Interviewer: The target is a type IV Mrr restriction endonuclease domain-containing protein from a Candidatus Bathyarchaeota archaeon, and the binder is a nanobody.

Target sequence: MSIRRSRTQPYEKGRGFEYKVKRHLEGVGYTVFRSGGSRGPADLVAIKRDEVLLIQCRLHGYLNPKRRERLRVLAGNLGARAILAYREGRRLTLEVIWGGGGGGGR

Starting binder: QVQLVESGGGLVQPGGSLRLSCVASGFTISNHIINWFRQAPGKEREFVAGVITSVGSTYYADSVKGRFTVSRDDAKNTVYLQMNSLKPEDTGVYYCKRFKTIYEPSLWGQGTQVTVSS

Here is the predicted structure of the unmutated complex.
């Protein structure tokens, strides 16, 4: 329906971009999962032995301030990194919202 | 004093089931990331499954999805791994891990042996 395309939804279907992010992270050694449940804290969870990423996928890079803060707080409480994944031109960008050391992507 | 203790491993035939327990002492499992890893001889530890206890989200490696289920009992301070339809490839030592927080270091259990063999 054209109404769905006129919203702030990604022009690539969200599942497609989410899957590209998943495959990228798997290529660099993470085990990657979609969060379960309708209220999951993030679109993806990526796991290495000593590292957990909570990843929100937004094709065009917008995550509203309240959701950004909720992801940051959850990651902080869990010792995980909070990541916003988006496309910038043709490249995949992984912005650290929290957990990248002092002063990292807030 | 602060520890994780796994139990419930054993020898089982292919197609069988086991339920592993991970009992936490010295901290509550609420507000933590608790993961299961496994290690076959000569291999590195690999992720199996986990839970983010503050929100209840569970997640699974592709190799075990649909066969294994993570659950917990907060009153017993315990995380479980229900393993169904076991295969020889599931053989290994199973460890539970509490992922670090900004206040607490990461913590591993001692492991419990699971052997799936005819």
């Amino acid at each position: 329906m054209s109404i769905r395309r006129s919203r702030t939804q990604p022009y690539e279907k969200g599942r497609g971009f989410e899957y590209k992010v998943k495959r990228h992270l798997e290529g660099v050694g993470y085990t990657v999962f979609r969060s379960g449940g309708s209220r999951g804290p993030a679109d993806l969870v990526a796991i290495k032995r000593d590292e957990v990423l909570l990843i929100q996928c937004r094709l065009h890079g917008y995550l509203n301030p309240k959701r950004r803060e909720r992801l940051r707080v959850l990651a902080g409480n869990l010792g995980a990194r909070a990541i916003l994944a988006y496309r910038e031109g043709r490249r995949l960008t992984l912005e650290v919202i929290w957990g990248g050391g002092g002063g990292g992507g807030r | 004093q602060v520890q994780l203790v796994e139990s419930g491993g054993g020898l089982v035939q292919p197609g069988g089931s086991l339920r592993l327990s991970c009992v936490a002492s010295g901290f509550t499992i609420s507000n933590h990331i608790i993961n299961w890893f496994r290690q076959a001889p000569g291999k590195e530890r690999e992720f199996v499954a986990g839970v983010i206890t503050s929100v209840g989200s569970t997640y699974y490696a592709d190799s075990v999805k649909g066969r294994f289920t993570v659950s917990r009992d907060d009153a017993k301070n315990t995380v479980y791994l229900q393993m169904n339809s076991l295969k020889p490839e599931d053989t290994g030592v199973y460890y539970c891990k509490r992922f670090k927080t900004i206040y607490e270091p990461s913590l591993w259990g001692q492991g419990t042996q699971v052997t799936v063999s005819s």

Where is the site?

Designer: It spans target strands bearing F33, V45, I47 and V52, a helix bearing L74 and L78, and nearby loops. Numbering runs sequentially along each chain, with no antibody scheme. All structures and binding effects here are predictions, not measurements.

Interviewer: We compare each candidate with the best so far, the parent sequence. How do the binder replacements N to S at position 35, Y to S at 59 and F to W at 99 change affinity?

Designer: They probably lower it. The parent's Y59 rests against target F33 and I47, and its F99 against target D50, E51 and V52. Disturbing these aromatic contacts may be costly, but the candidate cannot be placed reliably.

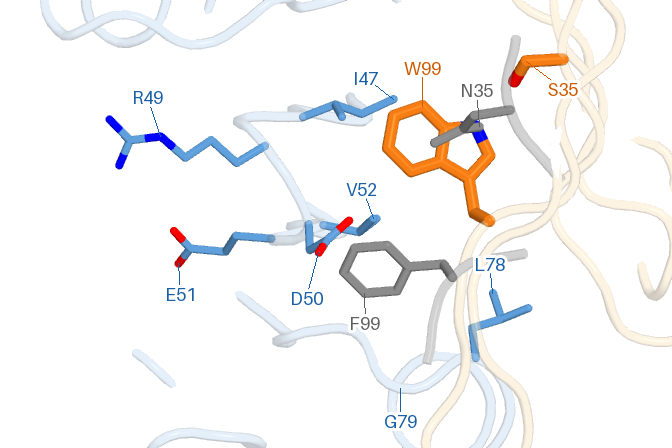
F to W at 99 and N to S at 35, with old side chains gray, new ones orange, and target residues, including I47 and V52, blue. Only one of the repeated predictions is pictured each time, with dashes for its possible hydrogen bonds; the text goes by what most predictions agree on, which may be fewer bonds.

Interviewer: What happens with I to H at position 33, V to E at 55 and K to R at 100?

Designer: Predicted binding weakens. Binder I33 meets target V52 and L78, and binder V55 meets target P41. Polar replacements plausibly suit these nonpolar partners poorly, though the new pose is uncertain.

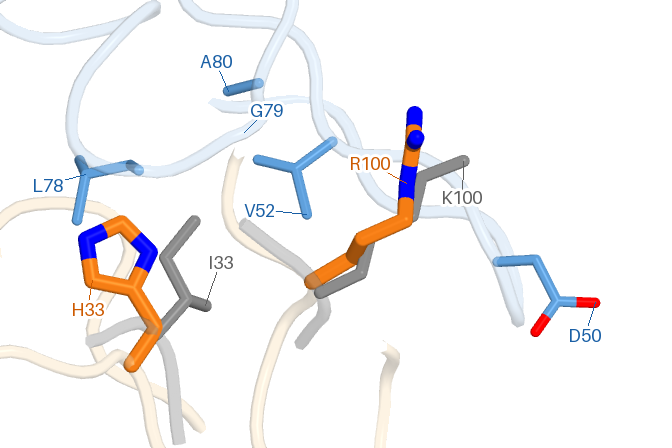
K to R at 100 and I to H at 33, overlaid on the parent's pose near target D50, V52 and L78.

Interviewer: Is a candidate with H to K at position 32, N to I at 35 and I to V at 52 going to bind worse?

Designer: No, it is predicted to bind far better, and becomes the parent sequence. As before, positions 32 and 35 graze target L78 and I47 respectively, while 52 leans on target L78. Binder T101 gains target G79, and binder Y59 loses target I47. These modest changes don't explain so large a gain.

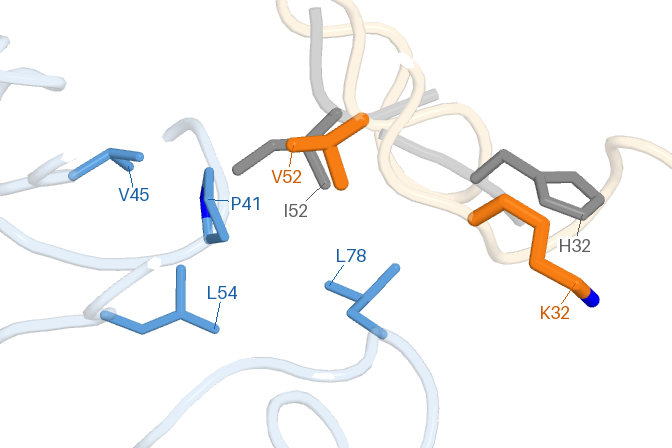
I to V at 52 and H to K at 32, near target V45 and L78.

Interviewer: Would you expect reverting V to I at position 52 to help?

Designer: Yes, it should help, and it carries forward. Both side chains contact target L78, and binder T101 now loses target G79. Isoleucine's extra carbon may fill the space better. The previous gain therefore seems to come from position 32, 35 or both.

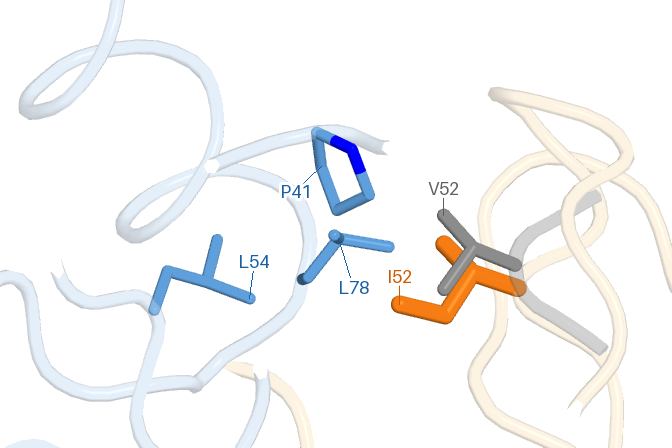
V to I at 52, near target P41, L54 and L78.

Interviewer: Is binding gained or reduced with K to R at position 32, I to W at 52 and V to S at 55?

Designer: Greatly reduced, by prediction, with no dependable pose. Tryptophan may be too bulky where binder I52 meets target L78, and serine offers less nonpolar surface than binder V55 to target P41 and L74.

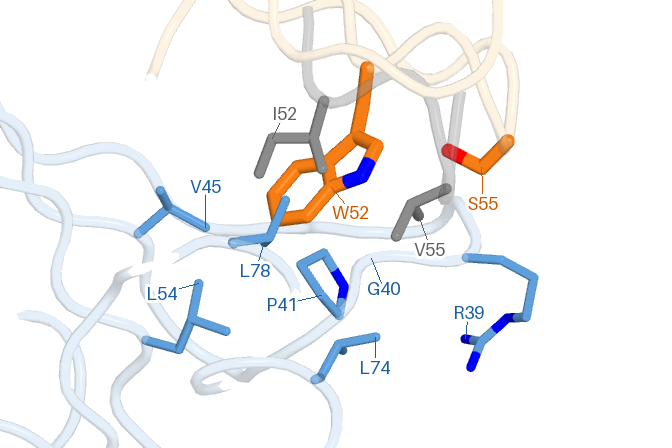
I to W at 52 and V to S at 55, near target P41, L74 and L78.

Interviewer: Would I to M at position 33, F to N at 99 and I to Y at 102 make it bind differently from the parent sequence?

Designer: Yes, more weakly in the model. Position 99 trades packing along target R49 through V52 for a hydrogen bond to target L78's backbone. Binder M33 reaches target I47 and binder Y102 reaches target W98, but the pose moves and binder K97 loses its salt bridge to target D50. The new contacts apparently don't compensate.

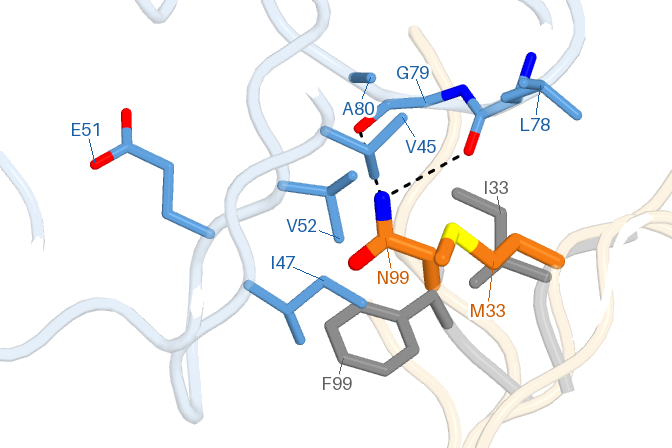
F to N at 99 and I to M at 33, near target I47, V52 and L78.

Interviewer: How does I to P at position 102 change affinity?

Designer: It probably leaves it about the same, so the parent sequence stays. Isoleucine only brushes target G76, and proline is similarly peripheral, skimming target G76, N77 and G79.

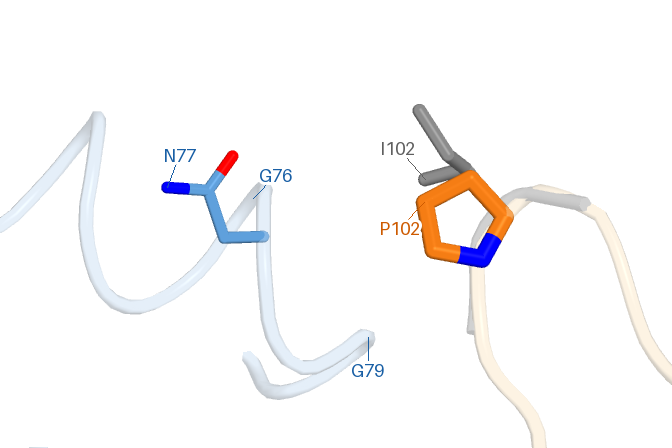
I to P at 102, near target G76, N77 and G79.

Interviewer: What happens if we go with N to R at position 31, Y to S at 59 and K to P at 97?

Designer: Modelled binding gets much weaker, with no clear placement. Proline cannot reproduce binder K97's salt bridge to target D50 or its hydrogen bond to target R49's backbone. Serine also removes the ring lying against target F33 and V45. Either loss could matter.

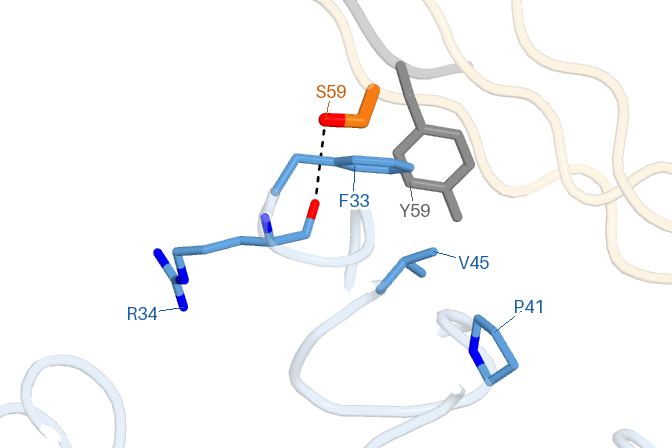
Y to S at 59, near target F33 and V45.

Interviewer: Will F to L at position 99, K to R at 100 and I to P at 102 make it bind worse?

Designer: Yes, far worse, as computed. Of phenylalanine's partners, binder L99 keeps only target V52. Binder R100 hydrogen-bonds to target D50's backbone and binder P102 meets target G79, but the binder shifts, and its F37 and K97 lose their packing and hydrogen bond with target R49.

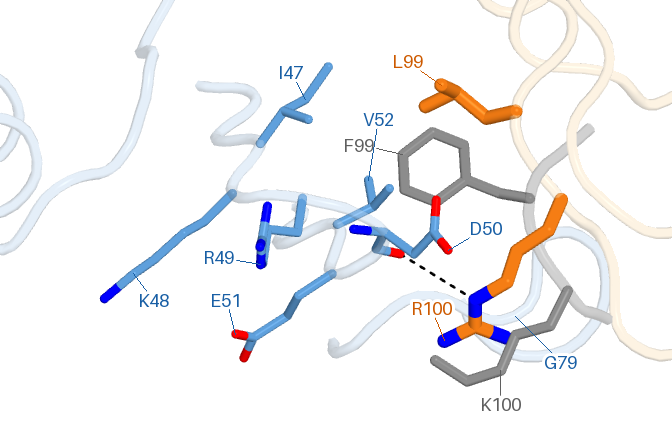
K to R at 100 and F to L at 99, near target R49, D50 and V52.

Interviewer: Would you expect K to H at position 97, F to Y at 99 and K to T at 100 to help engagement?

Designer: No, they should hinder it severely. Histidine is shorter than lysine and mostly neutral, so it likely forfeits the salt bridge to target D50. Without a trustworthy pose, that remains an inference.

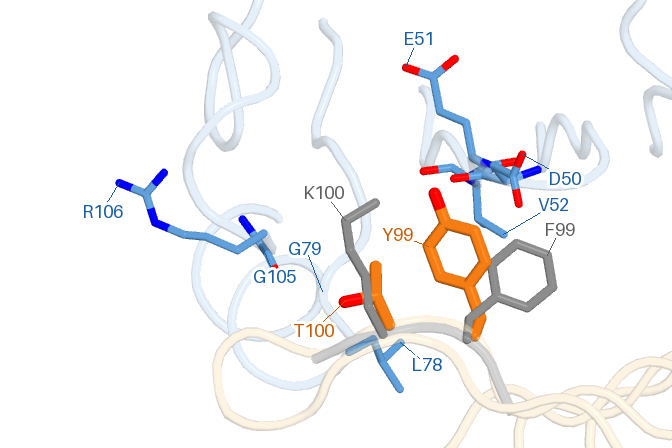
F to Y at 99 and K to T at 100, overlaid on the parent's pose near target D50, E51 and V52.

Interviewer: Is binding gained or reduced with N to M at position 31, S to L at 54 and Y to H at 59?

Designer: Sharply reduced, the prediction says. Binder L54 settles against target L74 and L78, but binder I52 loses target L78 and binder V55 loses target P41, so leucine may displace its neighbours. Binder H59 keeps target F33 but loses V45.

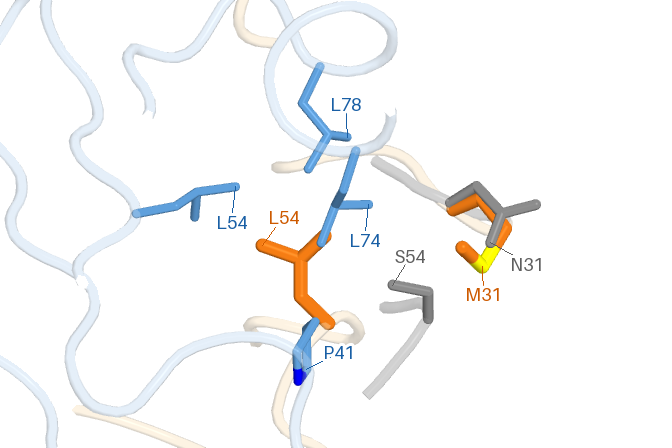
S to L at 54 and N to M at 31, near target L74 and L78, with the parent overlaid on the new pose.

Interviewer: Would K to F at position 32, K to R at 100 and E to Y at 104 leave it binding any differently?

Designer: Yes, it is expected to bind far more weakly. The contacts don't explain why: positions 32 and 100 keep the same glancing contacts, and 104 still has no stable partner.

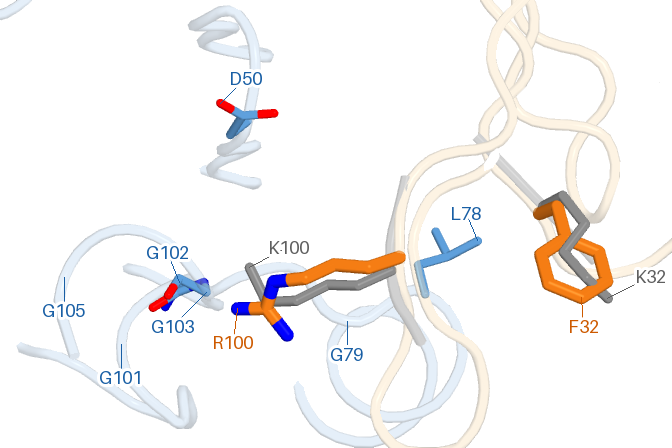
K to R at 100 and K to F at 32, near target D50, L78 and G79.

Interviewer: How do I to F at position 35, I to P at 102 and E to G at 104 change affinity?

Designer: They are predicted to raise it, and all three enter the parent sequence. Binder F35 adds target F33 to the contact with I47, and binder P102 nestles against target N77, L78 and G79. Binder S106 gains a hydrogen bond to target D50. Target R49 loses some packing but no longer sits near the like-charged binder R45. Glycine has no stable contact, yet may let the loop adjust. Proline alone made little difference earlier, and no single replacement can take the credit.

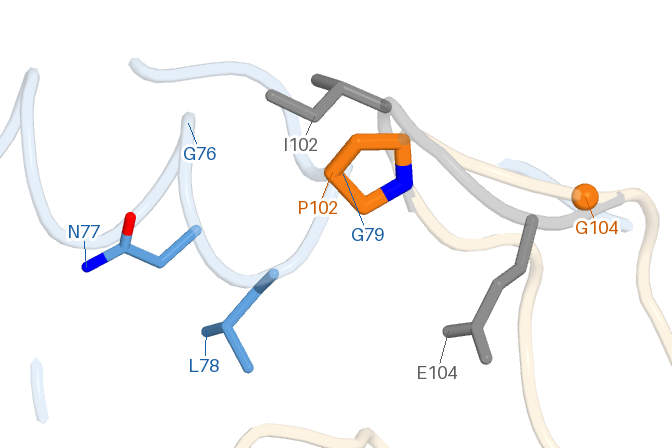
I to P at 102 and E to G at 104, near target N77, L78 and G79.

Interviewer: What happens with I to A at position 52, S to R at 54 and S to H at 57?

Designer: Predicted binding falls steeply, and the pose is unresolved. Alanine probably cannot span target V45 and L78 as binder I52 does, and larger residues may crowd places where the serines only skim the target.

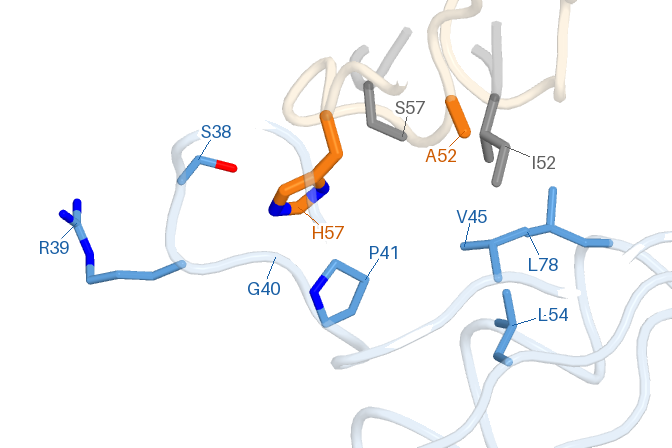
S to H at 57 and I to A at 52, near target P41, V45 and L78.

Interviewer: Is the candidate with I to P at position 33 going to bind worse?

Designer: Yes, far worse in the model. Proline keeps target L78 but loses target V52, while binder F35, V55 and P102 each shed a contact. Its constrained backbone may distort the wider binding face.

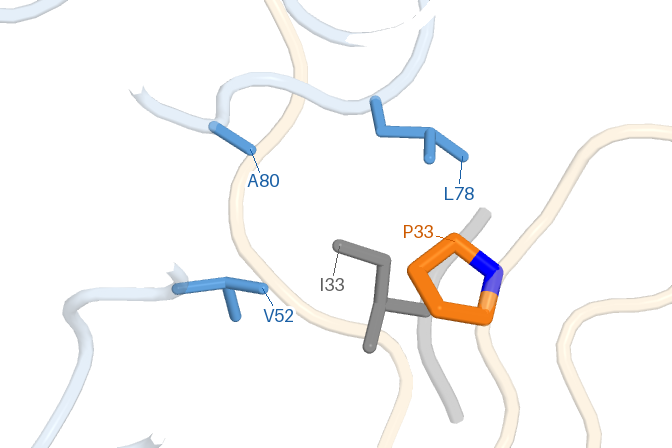
I to P at 33, near target V52, L78 and A80.

Interviewer: Would you expect S to P at position 54 to help?

Designer: No, it should hinder engagement. Serine's light touch on target L74 and L78 disappears, and binder V55 loses target L74, suggesting that proline reshapes this loop.

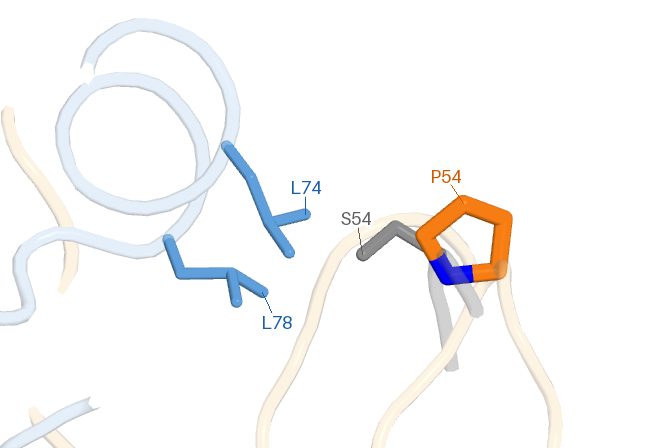
S to P at 54, near target L74 and L78.

Interviewer: Is binding gained or reduced with S to G at position 54, Y to S at 59 and F to L at 99?

Designer: Heavily reduced, as modelled. Position 59 exchanges packing against target F33 and V45 for a hydrogen bond to target R34's backbone, and binder T58 gains one with target G36. However, binder L99 loses target I47 and D50, and binder K97 loses its bond to target R49. The new hydrogen bonds seem a poor substitute.

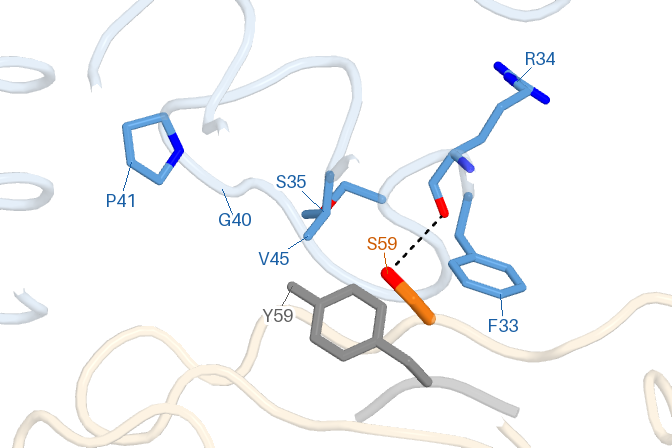
Y to S at 59, near target F33, R34 and V45.

Interviewer: Would K to R at position 100 make it bind differently from the parent sequence?

Designer: No, predicted binding is essentially the same, so lysine stays. Its hydrogen bond to target G79's backbone gives way to light contacts from arginine, suggesting that bond is dispensable.

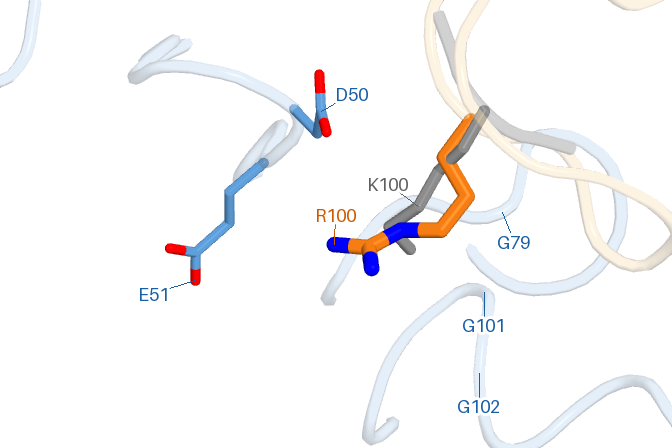
K to R at 100, near target D50, E51 and G79.

Interviewer: Which design comes out best overall?

Designer: The one carrying H to K at position 32, N to F at 35, I to P at 102 and E to G at 104. It is predicted to bind far better than the start, with a confidently modelled interface.

Final sequence: QVQLVESGGGLVQPGGSLRLSCVASGFTISNKIIFWFRQAPGKEREFVAGVITSVGSTYYADSVKGRFTVSRDDAKNTVYLQMNSLKPEDTGVYYCKRFKTPYGPSLWGQGTQVTVSS

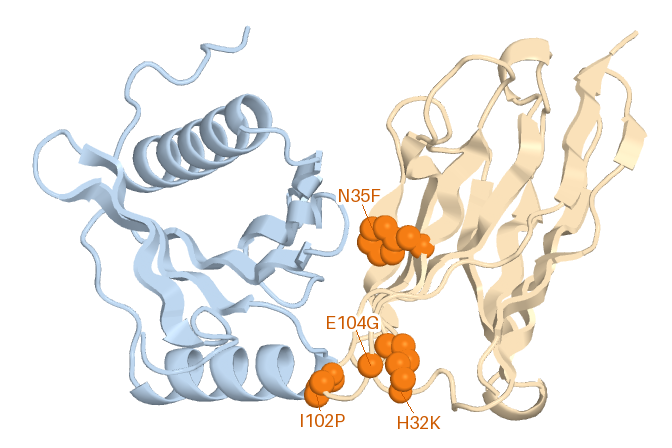
The final complex, with the target pale blue, the binder pale orange, and side chains differing from the start as orange spheres.

Interviewer: What does this target want from a binder?

Designer: The predictions favor a broad nonpolar face. Aromatic rings at binder positions 35, 47, 59 and 99 cover target F33, V45, I47 and V52, while the binder's branched I33, I52 and V55 meet the target helix at L74 and L78. Beside these, binder K97 supplies a positive charge for target D50, and binder S106 a hydrogen bond. Binder P102 is favored in combination with F35 and G104, and position 100 accepts lysine or arginine.

The predictions disfavor proline at binder position 33 or 54, and prefer isoleucine to valine at 52. Candidates that lose K97, replace Y59 or F99, or put polar residues at 55 also fare worse, though those replacements always come with others.